A binder for this site on a bacterial flavin reductase-like protein had to cope with mixed chemistry. Exposed hydrophobic side chains lay among acidic groups, small polar residues and loop backbone, so covering the greasy parts risked burying polar atoms without a partner.

Target sequence: MEFFDKKYEIFKMFNRQWGLATAGNIQDFDGCTISWGSLGDLWGEIDNGRYIVTIYIHPDRYTHKYLQSNDYFSVSFFDKNYKSDLGILGTESKRDGDKFALTSLTPVEKSNTVIFEEANLTFICKKIYYEQFNVKNIAPDVLVNIYTGGKEPHFQYIGEIVDVIDKR

Starting design, an 86-residue minibinder: GEETVKVKYLVRKNKIRLVLYLEDNTFLANELVSKKEFKKGLKEIAEELFEDSEELVEEATEAIEESMRTSSKPSVTGQVVVKAKR

Predicted structure:
């Protein structure tokens, strides 16, 4: 697994560069810009791990239904010159129209999901777990600062990495 | 100099999302404008970006109006490629 030995600036990748979470097929897909996520190792064995991407999606995002109904998703990262495209995908919703047509991104179907030619790093994941955060388990200061006004919490989606496309 | 500009749009119920790129996909603008007064909004965006934008505003206005006129959908997406002078 070549990706095992590669370097990932995970905090910069999510918080500053942002990711694009995508699910579906070329005829019917959705995606949205995300700034939260992790890379990890979960439910595997020593020397034979199960390597994962974890993302967090609010149920108000239209992409949530695509993540619920599909077994695979992708998480894509881009050079800084695509930041404006990620801005569009973070603010527009598919419920309001074809937001991807506003971008300079080229969707391509691969491995039961949709990816983008312009991404410099793509994780293709098989969804192995999802759960909505339980508000009872959220630290009080996080709850009052993030979920004001009784907003329901995000869903956690855990995907096992089945492919990595690294063009860096 | 003269630039080739992609004007991409998404027409919604009351608003139009306008996104402008150069031909090479260099990002120029992303603005949400009133659907009823979209020509005014488009003109304001174009005048901030270009010295001479009359052709851009007229051609993009015509393309957006045609898309609204010919579409039976509640929302419509499109683009037009036009020229403007910096």
């Amino acid at each position: 697994m070549e990706f095992f030995d590669k370097k990932y600036e995970i905090f910069k990748m999510f918080n500053r560069q942002w990711g694009l979470a995508t699910a579906g097929n070329i005829q019917d897909f959705d995606g949205c810009t995300i700034s939260w996520g992790s890379l990890g190792d979960l439910w595997g064995e020593i020397d034979n791990g199960r390597y994962i991407v974890t993302i967090y999606i609010h149920p108000d995002r239209y992409t949530h239904k695509y993540l619920q109904s599909n077994d695979y998703f992708s998480v894509s990262f881009f050079d800084k010159n695509y930041k404006s495209d990620l801005g569009i995908l973070g603010t527009e919703s598919k419920r309001d129209g074809d937001k991807f047509a506003l971008t300079s991104l080229t969707p391509v179907e691969k491995s039961n999901t949709v990816i983008f030619e312009e991404a410099n790093l793509t994780f293709i994941c098989k969804k192995i777990y999802y759960e909505q955060f339980n508000v009872k388990n959220i630290a009080p200061d996080v709850l009052v600062n993030i979920y004001t006004g009784g907003k329901e919490p995000h869903f956690q989606y855990i995907g096992e990495i089945v492919d990595v496309i690294d063009k860096r | 100099g003269e630039e080739t500009v992609k004007v991409k749009y998404l027409v919604r119920k009351n608003k139009i999302r306008l996104v402008l790129y150069l031909e090479d996909n260099t990002f120029l603008a992303n603005e949400l404008v009133s659907k009823k007064e979209f020509k005014k909004g488009l003109k304001e965006i174009a005048e901030e970006l270009f010295e001479d934008s009359e052709e851009l505003v007229e051609e993009a206005t015509e393309a957006i109006e045609e898309s609204m006129r010919t579409s039976s959908k509640p929302s419509v997406t499109g683009q037009v490629v036009v020229k403007a002078k910096r």

The structures were computed, not measured, and every verdict on binding was a prediction drawn from how the modeled interface scored.

The starting design presented mainly strands 1 and 2 to the target. Binder residues Lys8, Leu10, Arg17 and Val19 gathered around the target's Leu102, while Arg12 and Arg17 paired with its Glu92. The binder's Tyr21, Asn25 and Phe27 lay by the target's Ser84, Asp85 and Ser104. Each mutant carried one or two swaps and was compared with the reference, the best design up to that point.

## Mutant 1: L10R

Leu10, on the binder's strand 1, rested against the target's Gly97 and Leu102. Arginine in its place was predicted to destabilize the complex. The mutant had no reliable placement on the target, so its contacts could not be read. Although acidic residues lay nearby, a long, charged side chain probably made a poor substitute for compact hydrophobic packing.

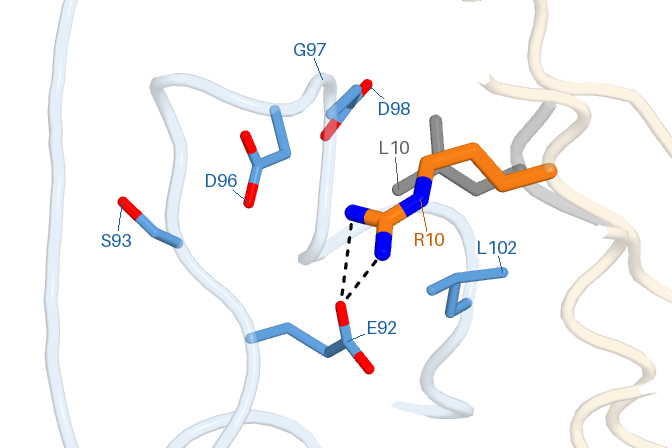
The L10R swap near target Asp96, Gly97 and Leu102, with the old side chain in gray, the new one in orange and target residues in blue. Each close-up shows one of several predicted models, with close polar atoms joined by dashes; the text follows the consensus of the predictions, so the two can differ.

## Mutant 2: R17K and T77S

Binder Arg17, on strand 2, formed a salt bridge with the target's Glu92 and leaned on both Glu92 and Leu102. Thr77, on strand 4, lay against target Ala101. The mutant scored above the starting design and became the reference.

Lys17 kept the salt bridge and the Leu102 contact, while Ser77 only grazed target Asp98 and Ala101. Lysine offers a positive charge on a hydrocarbon stem, as arginine does, which may explain why it was tolerated. The contacts did not explain the gain, and neither swap was tested alone.

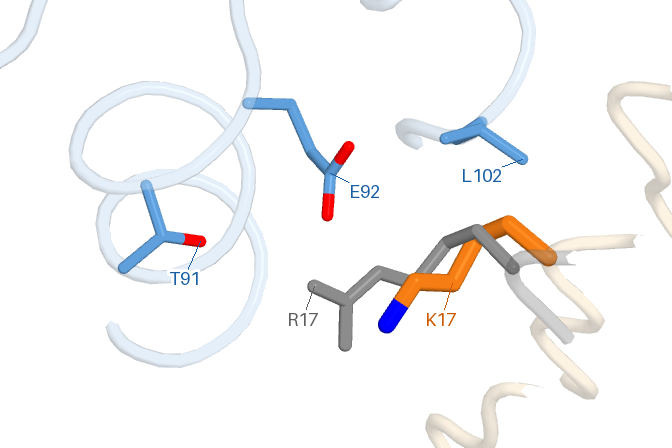
R17K beside target Thr91, Glu92 and Leu102.

## Mutant 3: K8H and R12M

On strand 1, binder Lys8 lay across the target's Leu102 and hydrogen-bonded to the backbone of Thr103. Arg12, in the following loop, was salt-bridged to target Glu92. The calculation strongly disfavored this pair of swaps, and no dependable pose emerged. Histidine lacks lysine's reach and methionine cannot form a salt bridge, so either change could have removed a polar anchor.

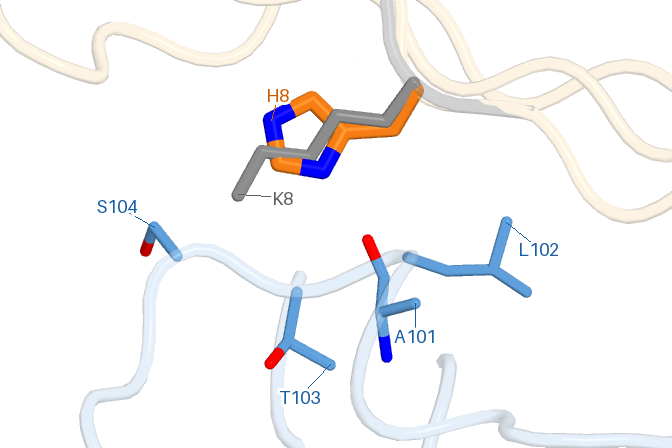
K8H next to target Ala101, Leu102, Thr103 and Ser104.

## Mutant 4: Y9Q and S77P

Both binder residues were marginal to the interface: Tyr9 on strand 1 brushed the target's Leu102, and Ser77 on strand 4 brushed Asp98 and Ala101. The predicted effect was large and negative, and the binder's position became uncertain. Such light contacts hardly accounted for this. Proline lacks the backbone NH used in strand pairing, and losing an aromatic ring can loosen a small fold, so the damage may have been within the binder.

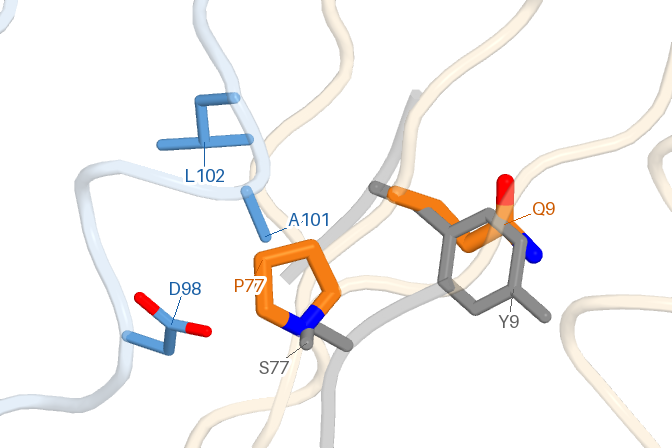
S77P and Y9Q, laid onto the earlier design's pose, with target Asp98, Ala101 and Leu102.

## Mutant 5: K8I

This swap changed only binder Lys8, with its packing on target Leu102 and its hydrogen bond to the Thr103 backbone. By the model, the mutant was much less likely to bind. It could not be placed with confidence. Isoleucine is hydrophobic and suits strands, but its side chain cannot donate a hydrogen bond, which suggested that lysine's long reach and terminal amine mattered here.

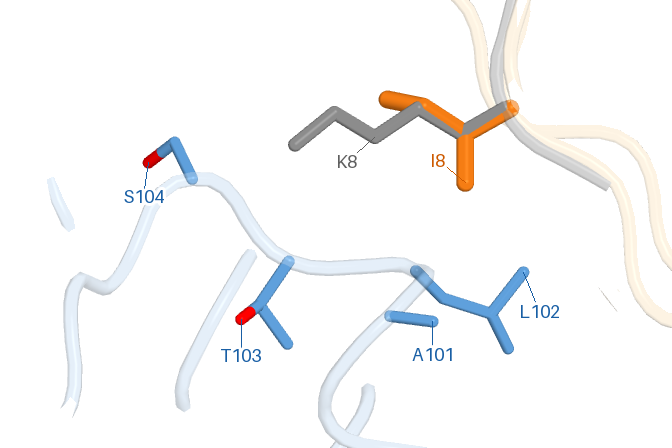
K8I, superimposed on the earlier design's pose, near target Leu102 and Thr103.

## Mutant 6: S75E

Ser75 sat in a binder loop, in faint contact with the target's Asp96 and Gly97. With glutamate there, the design scored below the reference. Glu75 made the same faint contacts and gained no partner. Bringing a negative charge toward Asp96 may have caused repulsion.

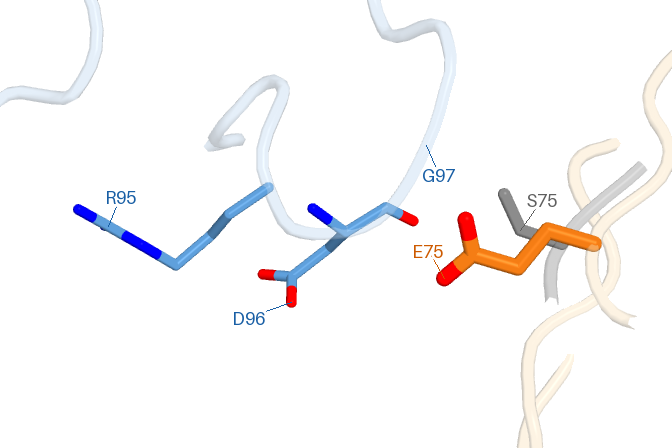
S75E facing target Arg95, Asp96 and Gly97.

## Mutant 7: N25T and S75D

These swaps fell in binder loops, where Asn25 rested on the target's Ser104 and Ser75 skimmed Asp96 and Gly97. Together they were predicted to destabilize the complex severely, leaving no trustworthy pose. Aspartate may have met the same repulsion proposed for glutamate, while branched threonine may have fitted its loop less well than asparagine. Their separate effects were unknown.

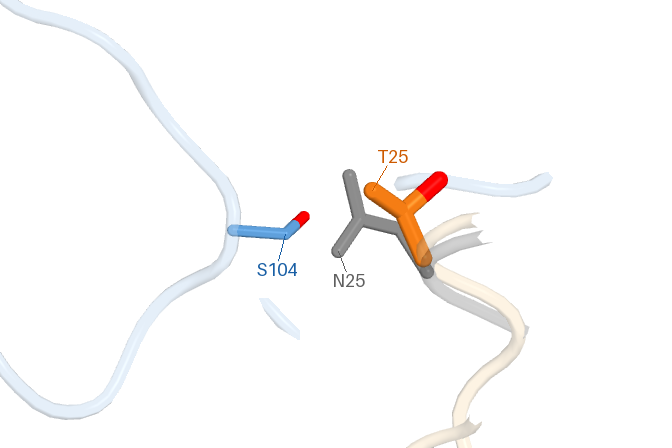
N25T, overlaid on the earlier design's pose, beside target Ser104.

## Mutant 8: K13P and Y21K

Binder Lys13, in a loop, had no consistent contact with the target. Tyr21, on strand 2, packed against target Asp85, Thr103 and Ser104, with hydrogen bonds to Asp85 and to the backbone of Leu102 and Ser104. The calculation favored the mutant, which took over as the reference with both swaps.

Lys21 formed a salt bridge with Asp85 and a hydrogen bond with Ser104. Nearby, binder Asn25 traded its packing on Ser104 for hydrogen bonds to Asp85, Ser104 and the backbone of target Asn81. Replacing the ring with a flexible cation plausibly complemented the acid and let this polar network form. Pro13 made no steady target contact but could have stiffened its loop, so the credit could not be divided.

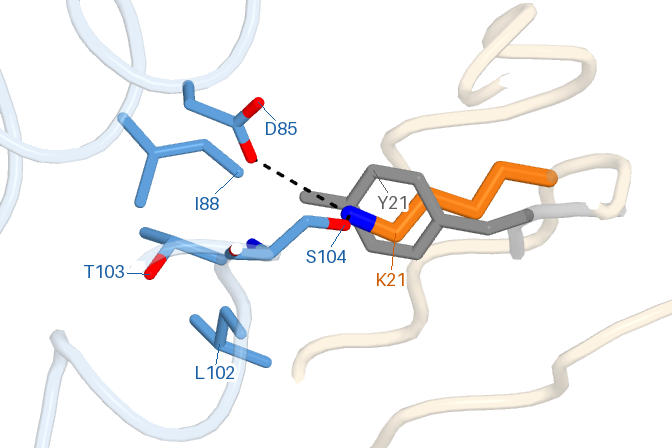
Y21K among target Asp85, Ile88, Leu102, Thr103 and Ser104.

## Mutant 9: K17Y and N25Y

Binder Lys17 paired with the target's Glu92 and lay against Leu102, while Asn25 hydrogen-bonded to Asp85, Ser104 and the Asn81 backbone. With tyrosine at both positions, the design scored far below the reference. The model found no convincing arrangement of the two proteins. A neutral ring could not preserve the salt bridge at position 17 and was probably too bulky for the network at position 25. Either loss might have been enough.

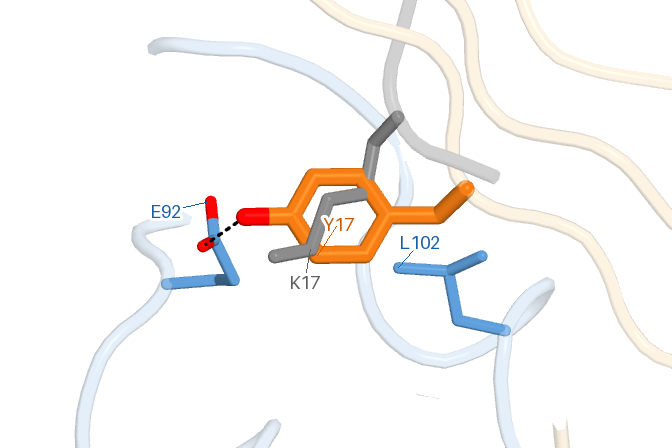
K17Y alongside target Glu92 and Leu102.

## Mutant 10: K8I and L10N

Both of these strand 1 residues covered the target's Leu102. Lys8 also packed against Thr103 and bonded to its backbone, and Leu10 touched Gly97. The predicted effect was strongly negative, with no well-defined pose. Asparagine put a polar amide at a hydrophobic contact, but K8I had already been very costly in an earlier reference, so little could be concluded about L10N itself.

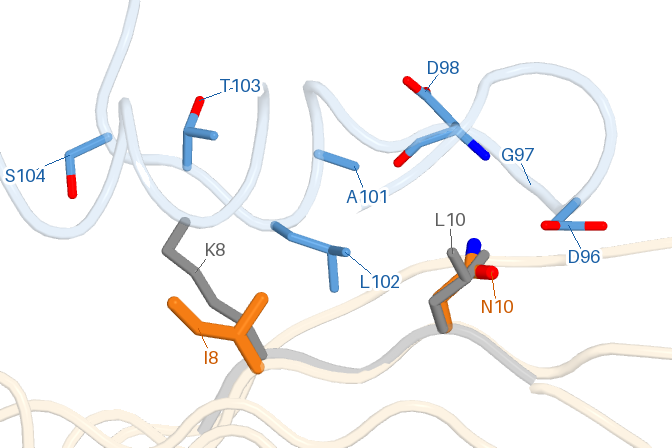
L10N and K8I near target Gly97, Leu102 and Thr103.

## Mutant 11: L10F and F27W

Binder Leu10 lay on the target's Gly97 and Leu102, and Phe27, in a loop, lay on the helical residues Ser84, Asp85 and Ile88. Enlarging both made binding much less likely, by the model. No reliable pose remained to inspect. One or both of the larger side chains may have crowded the interface.

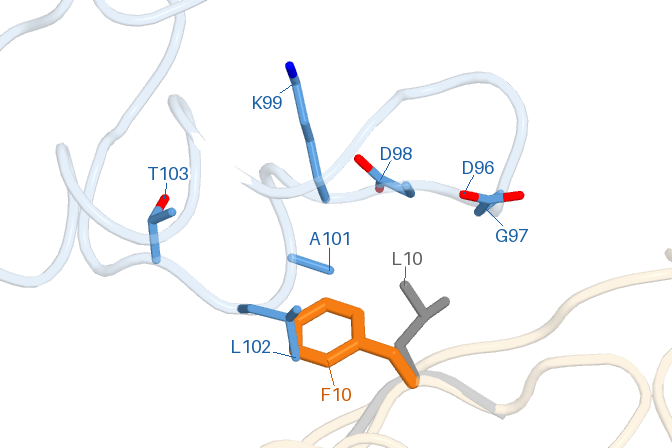
L10F, laid onto the earlier design's pose, with target residues including Gly97, Lys99 and Leu102.

## Mutant 12: L10Y

Tyrosine replaced binder Leu10 at its contact with target Gly97 and Leu102, with no other swap. This mutant was heavily disfavored by the calculation, and its placement was unresolved. A rigid ring tipped with a hydroxyl probably could not fit the space that leucine occupied.

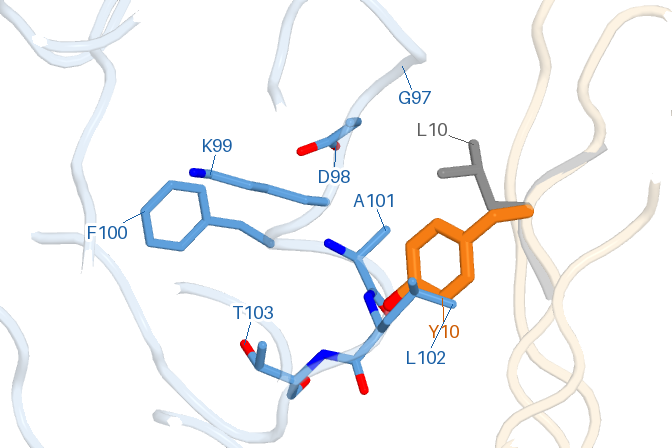
L10Y, superimposed on the earlier design's pose, by the target stretch from Gly97 to Thr103.

## Mutant 13: L10F and S75N

The binder's Leu10 packed on target Gly97 and Leu102, while its Ser75 made only glancing contact with Asp96 and Gly97. The mutant fell far below the reference in the calculation and lacked a credible pose. Phenylalanine at position 10 was the likelier cause, given the tyrosine result, but it was never tested alone and Asn75 could have contributed.

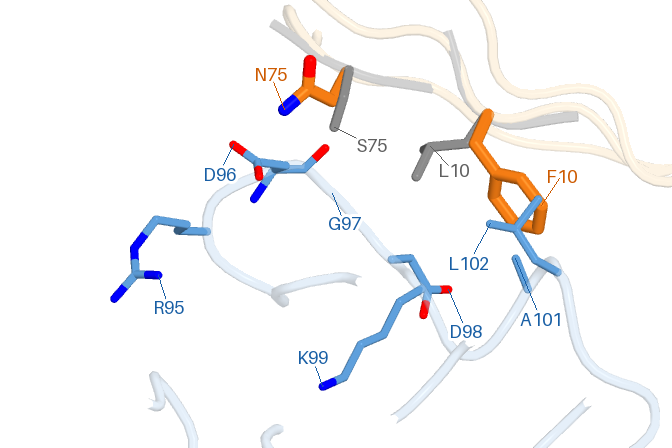
L10F and S75N, overlaid on the earlier design's pose, near target Asp96, Gly97 and Leu102.

## Mutant 14: L10A

This swap trimmed binder Leu10, which spanned the target's Gly97 and Leu102, to a methyl group. It was predicted to destabilize the complex greatly.

Ala10 still touched Leu102 but no longer reached Gly97. Farther away, binder Phe27 lost its packing on target Asp85 and Ile88, suggesting that the binder had shifted. Taken with the other swaps at position 10, this pointed to a need for a nonpolar side chain of about leucine's size and shape.

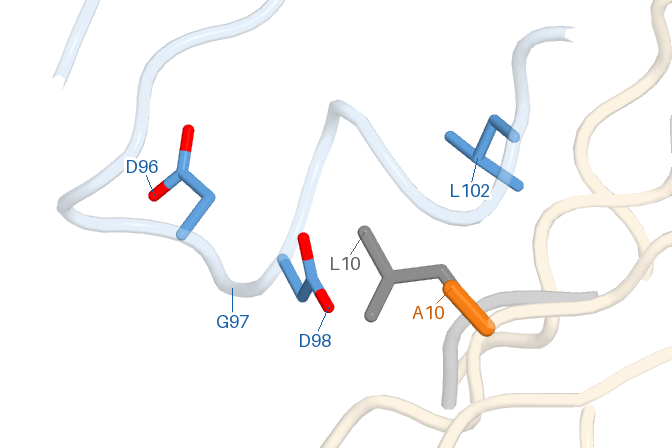
L10A opposite target Asp96, Gly97, Asp98 and Leu102.

## Mutant 15: F27Q

The ring of binder Phe27 lay against the target's Ser84, Asp85 and Ile88. Glutamine there was predicted to stabilize the complex, and this mutant became the reference.

Gln27 touched only Ser84, and binder Lys21 moved its hydrogen bond from target Ser104 to Ser84. The prediction thus improved even as packing was lost. A flexible amide may have suited the polar surface of Ser84 and Asp85 better than an aromatic ring, while leaving room for Lys21 to reorient.

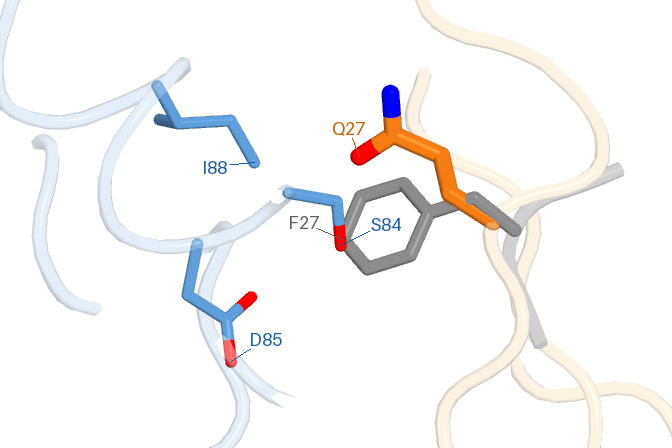
F27Q beside target Ser84, Asp85 and Ile88.

## Mutant 16: Q27F and V81T

Binder Gln27 rested on the target's Ser84, whereas Val81, on the binder's strand 4, had no persistent target contact. The mutant scored far below the reference.

Phe27 regained its packing on Ser84, Asp85 and Ile88, and the hydrogen bond from Lys21 returned from Ser84 to Ser104. Thr81 made no steady contact either. The direction agreed with the previous mutant, but the loss was larger than that gain, so a polar threonine may also have disturbed the binder's strand.

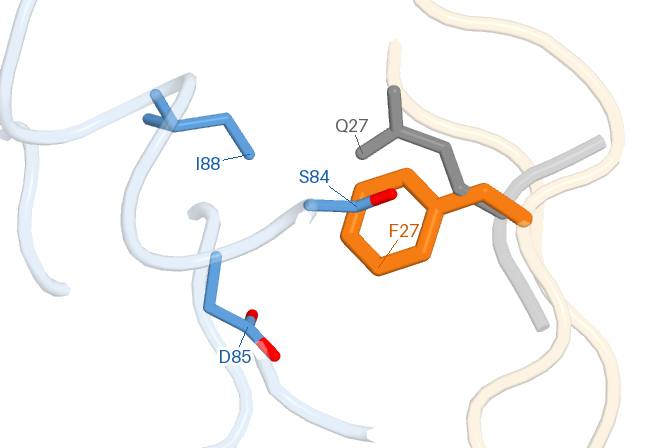
Q27F against target Ser84, Asp85 and Ile88.

## The resulting design

Mutant 15 was the best overall, carrying K13P, R17K, Y21K, F27Q and T77S. It scored far above the starting design, and its interface was predicted with confidence.

Final sequence: GEETVKVKYLVRPNKIKLVLKLEDNTQLANELVSKKEFKKGLKEIAEELFEDSEELVEEATEAIEESMRTSSKPSVSGQVVVKAKR

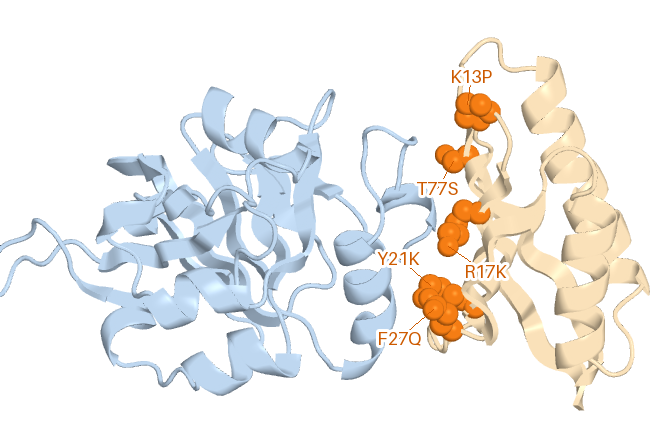
The whole final complex, with the target in pale blue, the binder in pale orange and the side chains that differ from the start as orange spheres.

## What the target wanted

The predictions favored a close-fitting cover for the target's Leu102, made from binder Leu10, Val19 and the hydrocarbon stems of Lys8 and Lys17. Position 10 did best with leucine, since arginine, tyrosine and alanine each scored lower as single swaps. Position 8 appeared to need a long donor able to reach the backbone of target Thr103. Val19 also touched target Ile88 but was never varied.

Around this center, the favored designs matched the target's acids with positive charges: Arg12 and Lys17 at Glu92, and Lys21 at Asp85. They also had polar amides in the loop, with Asn25 bonding to target Asn81, Asp85 and Ser104, and Gln27 beside Ser84. Of these positions, only 27 was tested by a single swap.

The calculation argued against aromatic rings at binder positions 10 and 27, isoleucine at 8, and an acid at 75 near the target's Asp96. Evidence from paired swaps also cautioned against removing the charges at 12 and 17, replacing Asn25, or putting proline in strand 4.